# Mutating a nanobody against a polymerase beta-like nucleotidyltransferase domain

The target was a polymerase beta nucleotidyltransferase domain-containing protein from Candidatus Gottesmanbacteria, possibly just one domain of it. The site spanned helices, strands and loops, with hydrophobic side chains flanked by charged ones.

Target sequence: MNARTRKQQLQDELDRILPIIRDQYQPEKVFAYGSFANGVTHQWSDLDIAIVKKTNRKFLDRLQDVMMLAQSKIATEFVVYTPEEFEKMARDNYFVRDEIVEKGKLLYEKN

Starting nanobody: QVQLQESGGGLVQPGGSLRLSCAASGTILRFSILGWYRQAPGKERELVASIFDEGSISYAESVEGRFTISRDNVKNTLYLQMNSLKPEDTAMYYCRDFNSKSWGQGTQVTVSS

The two are predicted to dock like this:
Amino acid sequence: MNARTRKQQLQDELDRILPIIRDQYQPEKVFAYGSFANGVTHQWSDLDIAIVKKTNRKFLDRLQDVMMLAQSKIATEFVVYTPEEFEKMARDNYFVRDEIVEKGKLLYEKN
Amino acid sequence: QVQLQESGGGLVQPGGSLRLSCAASGTILRFSILGWYRQAPGKERELVASIFDEGSISYAESVEGRFTISRDNVKNTLYLQMNSLKPEDTAMYYCRDFNSKSWGQGTQVTVSS
């Protein structure tokens, strides 16, 4: 057996956590972004996940909620926006617009 | 590119106050989710305060009522006002732009009894 590349390790982790998030957290949208999503994976790349979720929970609590569900086995970074926050930042924030919405990979969207 | 630079740390007695600053370039802080983390020796970094706008501020339970996060949109600077400091607040403090995942270099806060 060949050793898995960093890209394969991140893909394996994504394949494990995405169903958990989709089914148990039930977000509106999930994106991958960053070097993994752009195909420029190196040995220290993280799995970068942006989630859009309708919720009244404060930002700190949302991060804890998702981390508890995913229990990531490899370096994974989450950010969780409400739909209202995401809409405002996709319009007004250069990074969200360009790196998440335009260059990111939409992994899941609720009907 | 986003660059963040913290300042304002130092040595202070228990019960004292400090105000930390985080100057930003390459991003407009008004349009970002921002936070202050701290890391005590031998511990993981922990998020102590976050802000998106005036209605979207959160604090860790351990600092609520004592710390205040704020932002100056003209200076493009994030602040953390720390009052009633305790020895357990001793840590390296970092600002973060959550959207770009950028970190500052940190500023040391030491509260000695």
């Amino acid at each position: 057996m060949n050793a898995r590349t960093r890209k394969q390790q991140l893909q394996d982790e994504l394949d494990r956590i995405l169903p958990i998030i989709r089914d148990q957290y039930q977000p509106e949208k999930v994106f991958a972004y960053g070097s993994f999503a752009n195909g420029v994976t190196h040995q220290w790349s993280d799995l970068d996940i942006a989630i859009v979720k309708k919720t009244n929970r404060k930002f700190l609590d949302r991060l804890q909620d998702v981390m508890m569900l995913a229990q990531s086995k490899i370096a994974t970074e989450f950010v969780v926006y409400t739909p209202e926050e995401f809409e405002k930042m996709a319009r007004d924030n250069y990074f969200v617009r360009d790196e998440i919405v335009e260059k990111g990979k939409l992994l899941y969207e609720k009907n | 590119q986003v660059q963040l630079q913290e300042s304002g740390g130092g040595l202070v007695q228990p019960g004292g106050s400090l105000r930390l600053s985080c100057a930003a370039s390459g991003t407009i802080l008004r349009f970002s989710i921002l936070g202050w983390y701290r890391q005590a020796p031998g511990k993981e970094r922990e998020l102590v305060a976050s802000i998106f706008d005036e209605g979207s501020i959160s604090y860790a339970e351990s600092v609520e009522g004592r710390f205040t996060i704020s932002r100056d949109n003209v200076k493009n600077t994030l602040y953390l006002q720390m009052n009633s400091l305790k020895p357990e607040d001793t840590a390296m403090y970092y600002c973060r732009d959550f959207n770009s995942k950028s970190w500052g270099q940190g500023t040391q806060v030491t509260v000695s009894s």

All structures and binding changes here came from a prediction model's assessment of each interface, not from measurement. Numbering is sequential along each chain, with no antibody scheme. Mutations are always in the nanobody, and each mutant was built on and compared with the incumbent, the best design up to that point.

## S50I, F52Y and N99M

Per the model, binding after these mutations fell sharply. Nanobody N99 had hydrogen-bonded to target Y81, while F52 lay against target E85, K88 and M89, and S50 grazed target F59. All three side chains grew, so crowding was plausible, but the mutant could not be placed reliably.

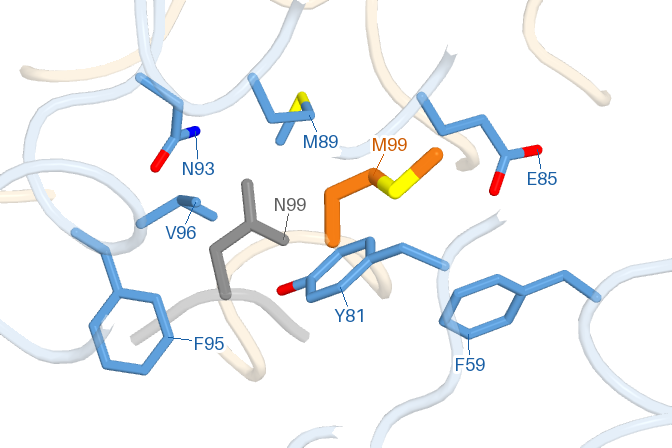
N99M near target Y81, M89, N93 and V96, with the old side chain gray, the new one orange and target residues blue. The close-ups each come from a single predicted structure, whose polar contacts are dashed; the description keeps to bonds found in a majority of the models.

## F31Y, S58A and F98I

Predicted binding under this trio was preserved, and the incumbent stayed. Nanobody Y31 kept the contact with target D92 and the backbone hydrogen bond to N93, and A58 still met target K58. Nanobody I98 held target F59 but lost L63, while K101 gained a salt bridge to target E77, possibly compensating.

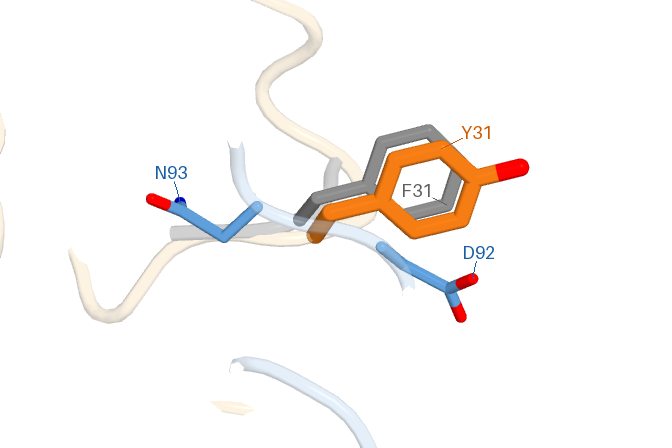
F31Y beside target D92 and N93.

## S32G, S50T and D53P

This variant's computed affinity was lower than the incumbent's, and its pose was uncertain. Glycine removed the nanobody S32 hydroxyl, at a position that had hydrogen-bonded to target N93. Nanobody D53 had no consistent partner, but proline could have distorted CDR2. No single cause was isolated.

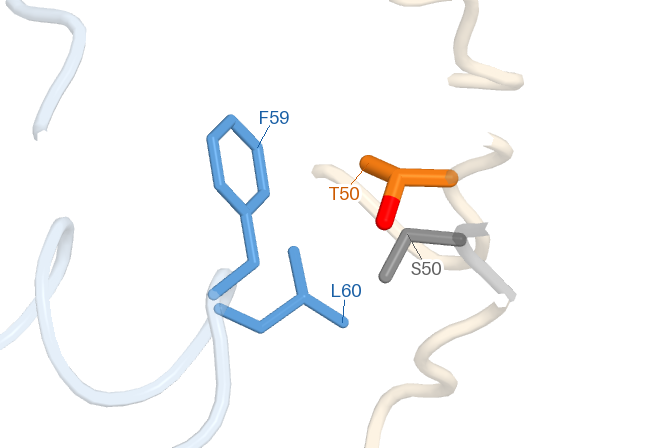
S50T beside target F59 and L60.

## F31I and F98Y

Modelled affinity following this pair turned out lower, with no dependable pose. Nanobody F98 had rested on target F59 and L63, a greasy patch that might have accommodated a hydroxyl poorly. The branched isoleucine beside target D92 could also have contributed.

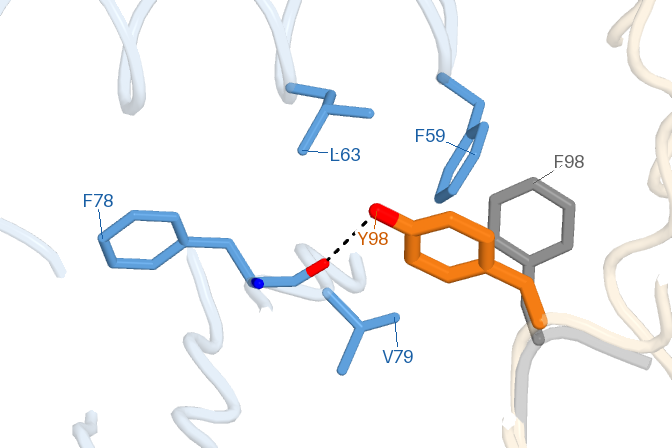
F98Y among target F59, L63, F78 and V79.

## S32L

For S32L, the predicted direction of binding was downward. Leucine could not reproduce nanobody S32's hydrogen bond to target N93, and the model no longer settled on a placement. A bulky hydrophobe probably suited this polar spot badly.

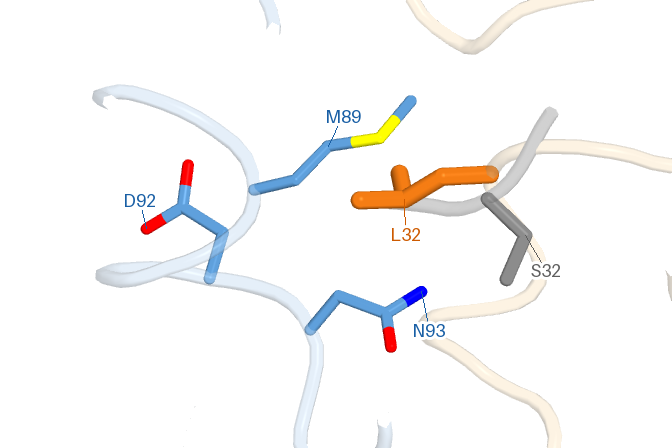
S32L near target M89, D92 and N93.

## F31Y and S58N

This mutant's affinity was estimated to be below the incumbent's, and its docking was unresolved. Tyrosine at nanobody position 31 had been tolerated in another combination, casting some suspicion on the larger asparagine beside target K58.

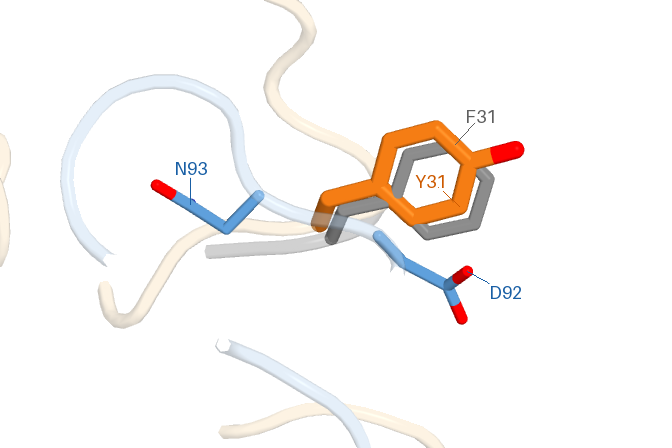
F31Y with target D92 and N93.

## F31Y, S32F and D53Q

According to the model, these mutations pushed binding far down, leaving no trustworthy pose. Phenylalanine at nanobody position 32 put another large hydrophobe by target N93, echoing S32L, although the other mutations might have shared the blame.

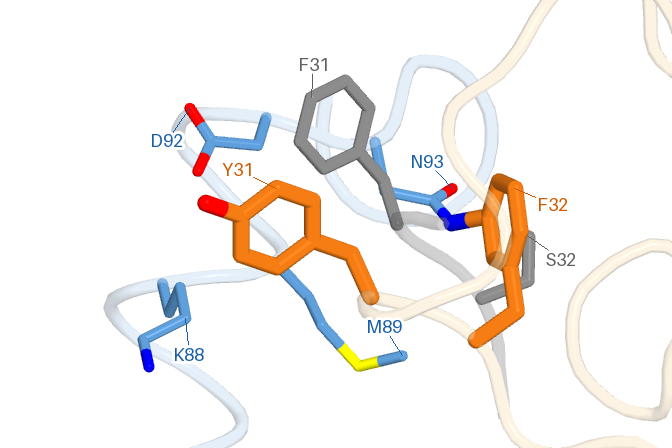
F31Y and S32F near target K88, M89, D92 and N93.

## S50H, I57F and K101R

With these three, predicted binding was impaired. Nanobody K101 had formed a salt bridge with target D48, and arginine retained the charge. The other mutations put rings where the nanobody had only brushed target K58 and F59. Without a reliable pose, the cause stayed open.

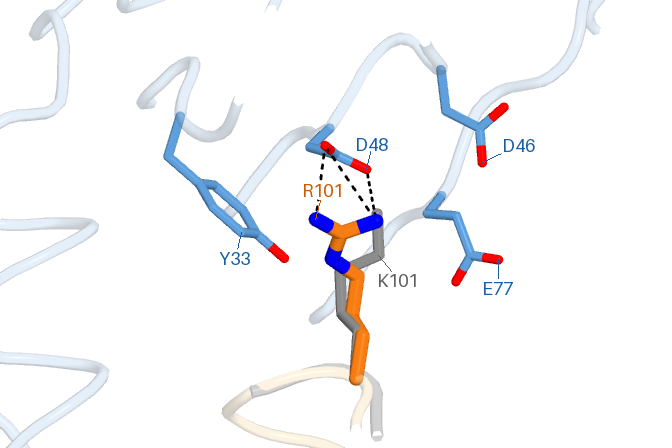
K101R near target Y33, D46, D48 and E77.

## F52V

The F52V variant had much higher computed affinity and became the incumbent. Nanobody F52 had touched target E85, K88 and M89, whereas valine kept only E85. Nanobody K101 also lost contact with target E77. Lost contacts hardly explained a gain, but the ring may have been too bulky for the surfaces to seat comfortably.

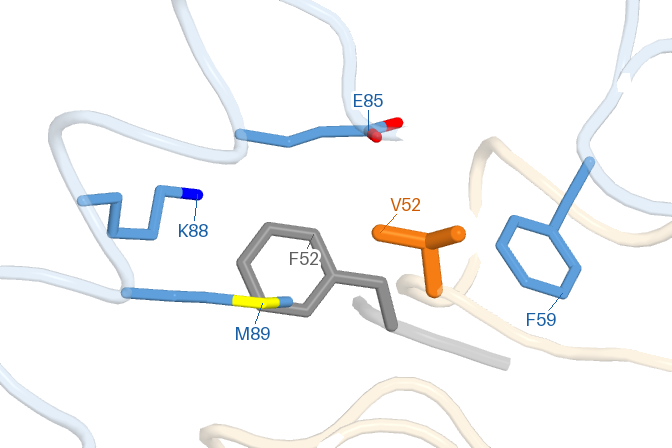
F52V among target F59, E85, K88 and M89.

## N99S

Expected affinity following N99S came out lower. Nanobody N99 had hydrogen-bonded to target Y81 and leaned against N93 and V96, but serine only skimmed them. It was probably too small to fill the space.

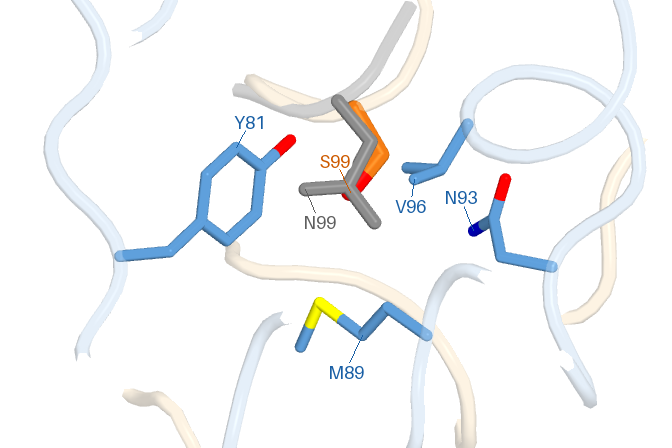
N99S among target Y81, M89, N93 and V96.

## G26W, S58M and F98V

The forecast for this trio pointed steeply downward, with no credible pose. Methionine could not replace nanobody S58's hydrogen bond to the target L60 backbone, and valine offered target F59 and L63 less surface than F98 had. Nanobody G26 had made no regular contact, though tryptophan might have disturbed CDR1.

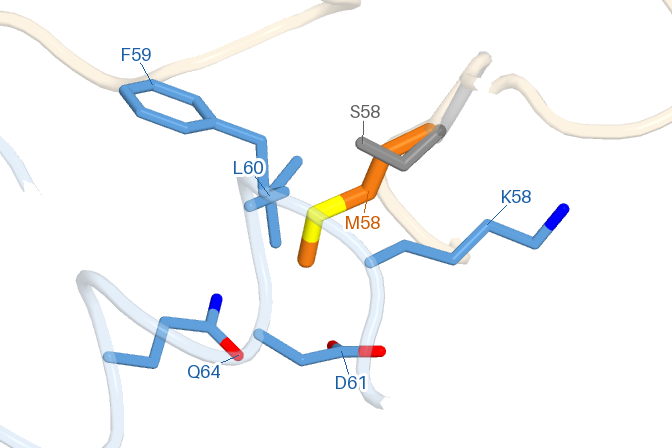
S58M overlaid on the earlier design's pose, near target K58, F59, L60, D61 and Q64.

## S32N

The S32N variant's affinity was estimated to be close to the incumbent's, so it was not kept. The hydrogen bond to target N93 gave way to a glancing contact, while nanobody V52 reached target F59 and D53 formed a salt bridge with target K88. A modest polar side chain apparently sufficed here.

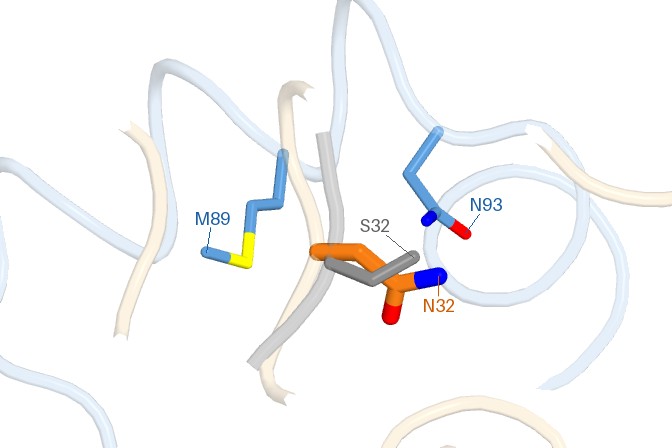
S32N beside target M89 and N93.

## F31L, I33N and K101H

In the model, binding after these mutations dropped heavily, and the pose shifted. Nanobody I33 had nestled among target F59, Y81 and M89, but asparagine kept only F59. Nanobody H101 traded the salt bridge to target D48 for a hydrogen bond to target Y33, and framework L47 left target L60. Since nanobody L31 preserved its contacts, polarity at position 33 was a plausible but unproven culprit.

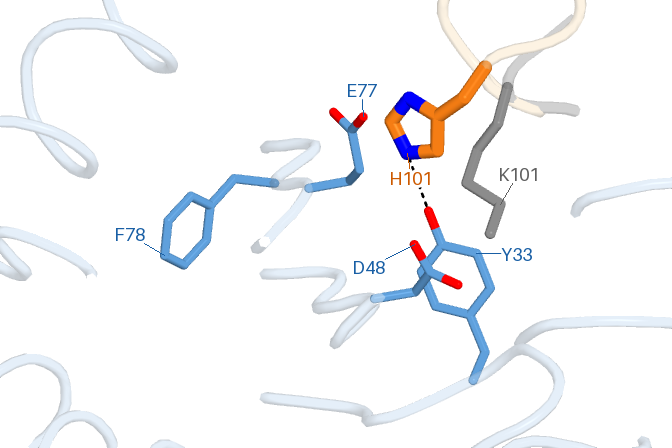
K101H near target Y33, D48, E77 and F78.

## G55E and S56D

Predicted binding under this pair improved, making it the incumbent. Nanobody S56 had scarcely reached target R62, whereas aspartate formed a salt bridge with it, met target K58 and hydrogen-bonded to the target F59 backbone. Nanobody E55, like the glycine, only grazed target K58.

Acidic residues suited this basic edge, seemingly outweighing the nearby like charge of target E85 and nanobody S58's lost hydrogen bond. Neither mutation was tested alone here.

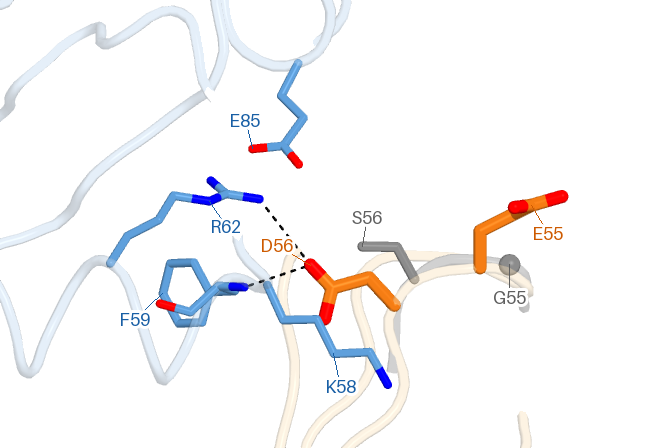
S56D and G55E near target K58, F59, R62 and E85.

## E54A, N99P and K101G

This variant's computed affinity was higher, and all three mutations were carried forward. Nanobody P99 kept contact with target V96 but gave up the hydrogen bond to Y81. Nanobody G101 abandoned the salt bridge to target D48, and position 54 remained uninvolved.

Elsewhere, nanobody F98 gained target V79, and S32 lost its bond to target N93. Proline and glycine may have reshaped CDR3 favorably, though the credit could not be divided.

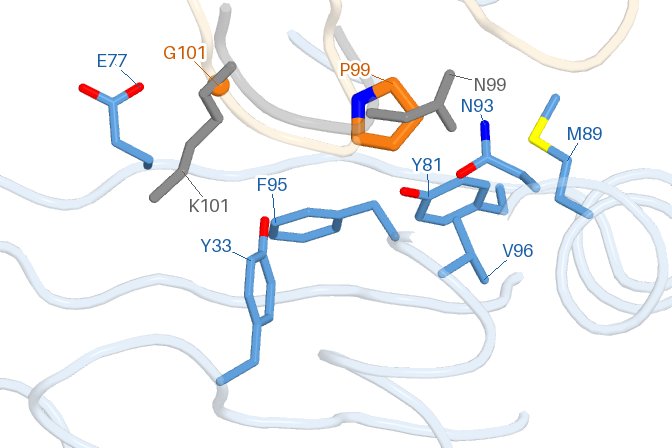
N99P and K101G near target Y33, E77, Y81, M89, N93, F95 and V96.

## F31Y, S58N and Y59W

Modelled affinity following this set turned out lower. Nanobody Y31 added contact with target K88 and N58 with target K58, but W59 lost a faint touch on target L60. Nanobody F98 also came away from target V79, which may have mattered more than the peripheral gains.

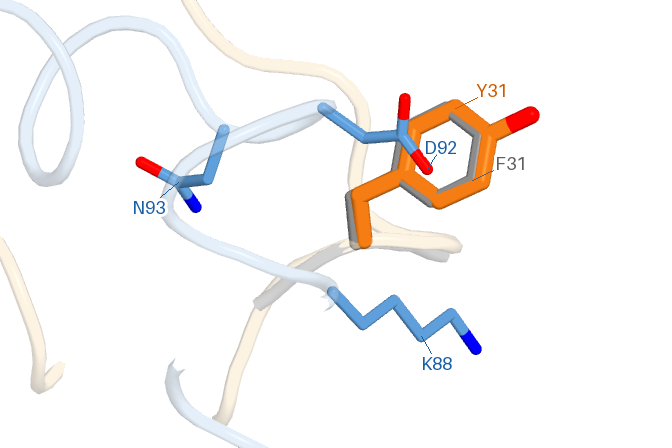
F31Y near target K88, D92 and N93.

## R96W and P99E

For this pair, predicted binding headed sharply downward, and placement became unreliable. Tryptophan removed nanobody R96's salt bridge to target E77, while glutamate put a charge next to hydrophobic target V96. Either could have been costly.

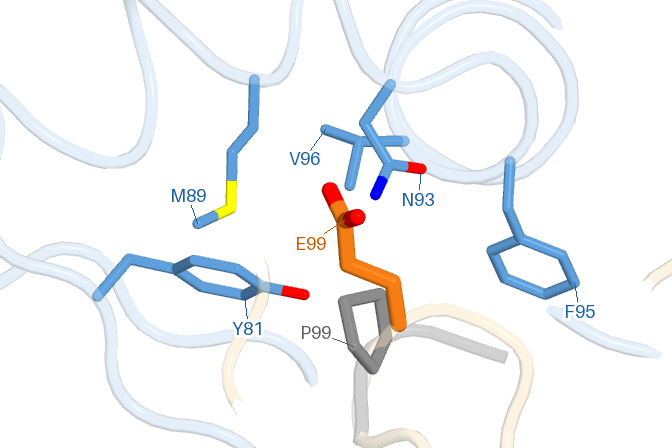
P99E superimposed on the earlier design's pose, near target Y81, M89, N93, F95 and V96.

## F31S and D56S

This mutant's affinity was estimated to be about level with the incumbent's, which remained in place. Nanobody S31 kept the contact with target D92 and the backbone bond to N93, so a ring seemed unnecessary. Nanobody S56 lost the salt bridge to target R62, but S58 regained its bond to the target L60 backbone and F98 recovered target L63. CDR2 apparently had alternative ways to grip this edge.

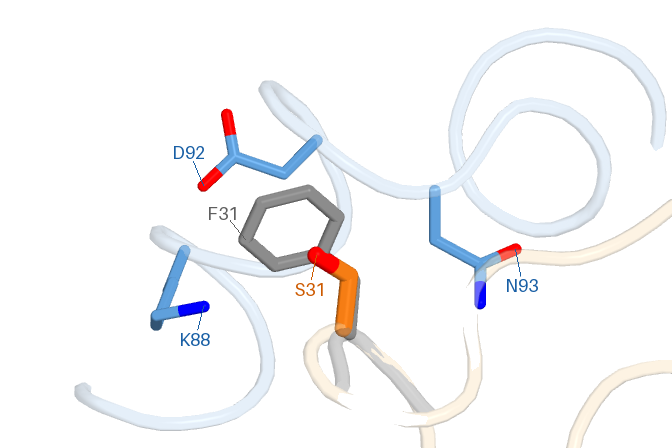
F31S near target K88, D92 and N93.

## The overall best design and what the target preferred

The best design carried F52V, E54A, G55E, S56D, N99P and K101G. It was predicted to bind far better than the start, with a confidently modelled interface.

Final nanobody: QVQLQESGGGLVQPGGSLRLSCAASGTILRFSILGWYRQAPGKERELVASIVDAEDISYAESVEGRFTISRDNVKNTLYLQMNSLKPEDTAMYYCRDFPSGSWGQGTQVTVSS

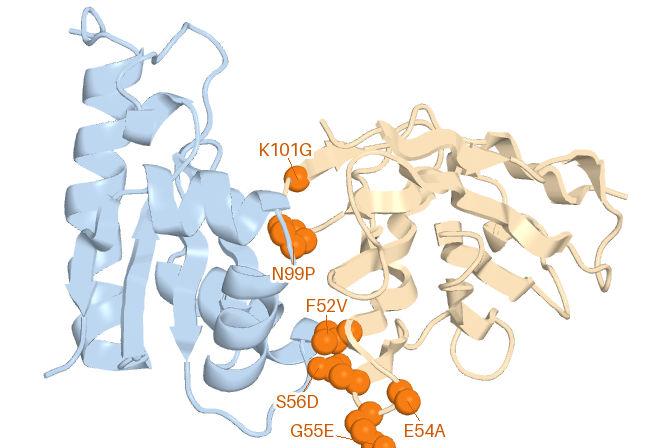
The whole final complex, target pale blue and nanobody pale orange, with side chains that differ from the start as orange spheres.

The predictions favored a hydrophobic center around target F59, contacted by nanobody I33, V52 and F98, with framework L47 against target L60. The clearest single lesson was compact valine over phenylalanine at nanobody position 52. In CDR3, P99 and S100 met target V96 and F95, with glycine accepted at 101.

Around the rim, the favored design paired nanobody R96 with target E77 and nanobody D56 with target R62, though the latter looked replaceable. Nanobody position 31 bonded to target N93 through its backbone and tolerated phenylalanine, tyrosine or serine, while position 32 suited serine or asparagine.

The predictions argued against leucine at nanobody position 32 and serine at 99. On weaker evidence from combined mutations, they also discouraged enlarging positions 50 and 58, making 33 polar, putting a charge at 99 or removing the arginine at 96.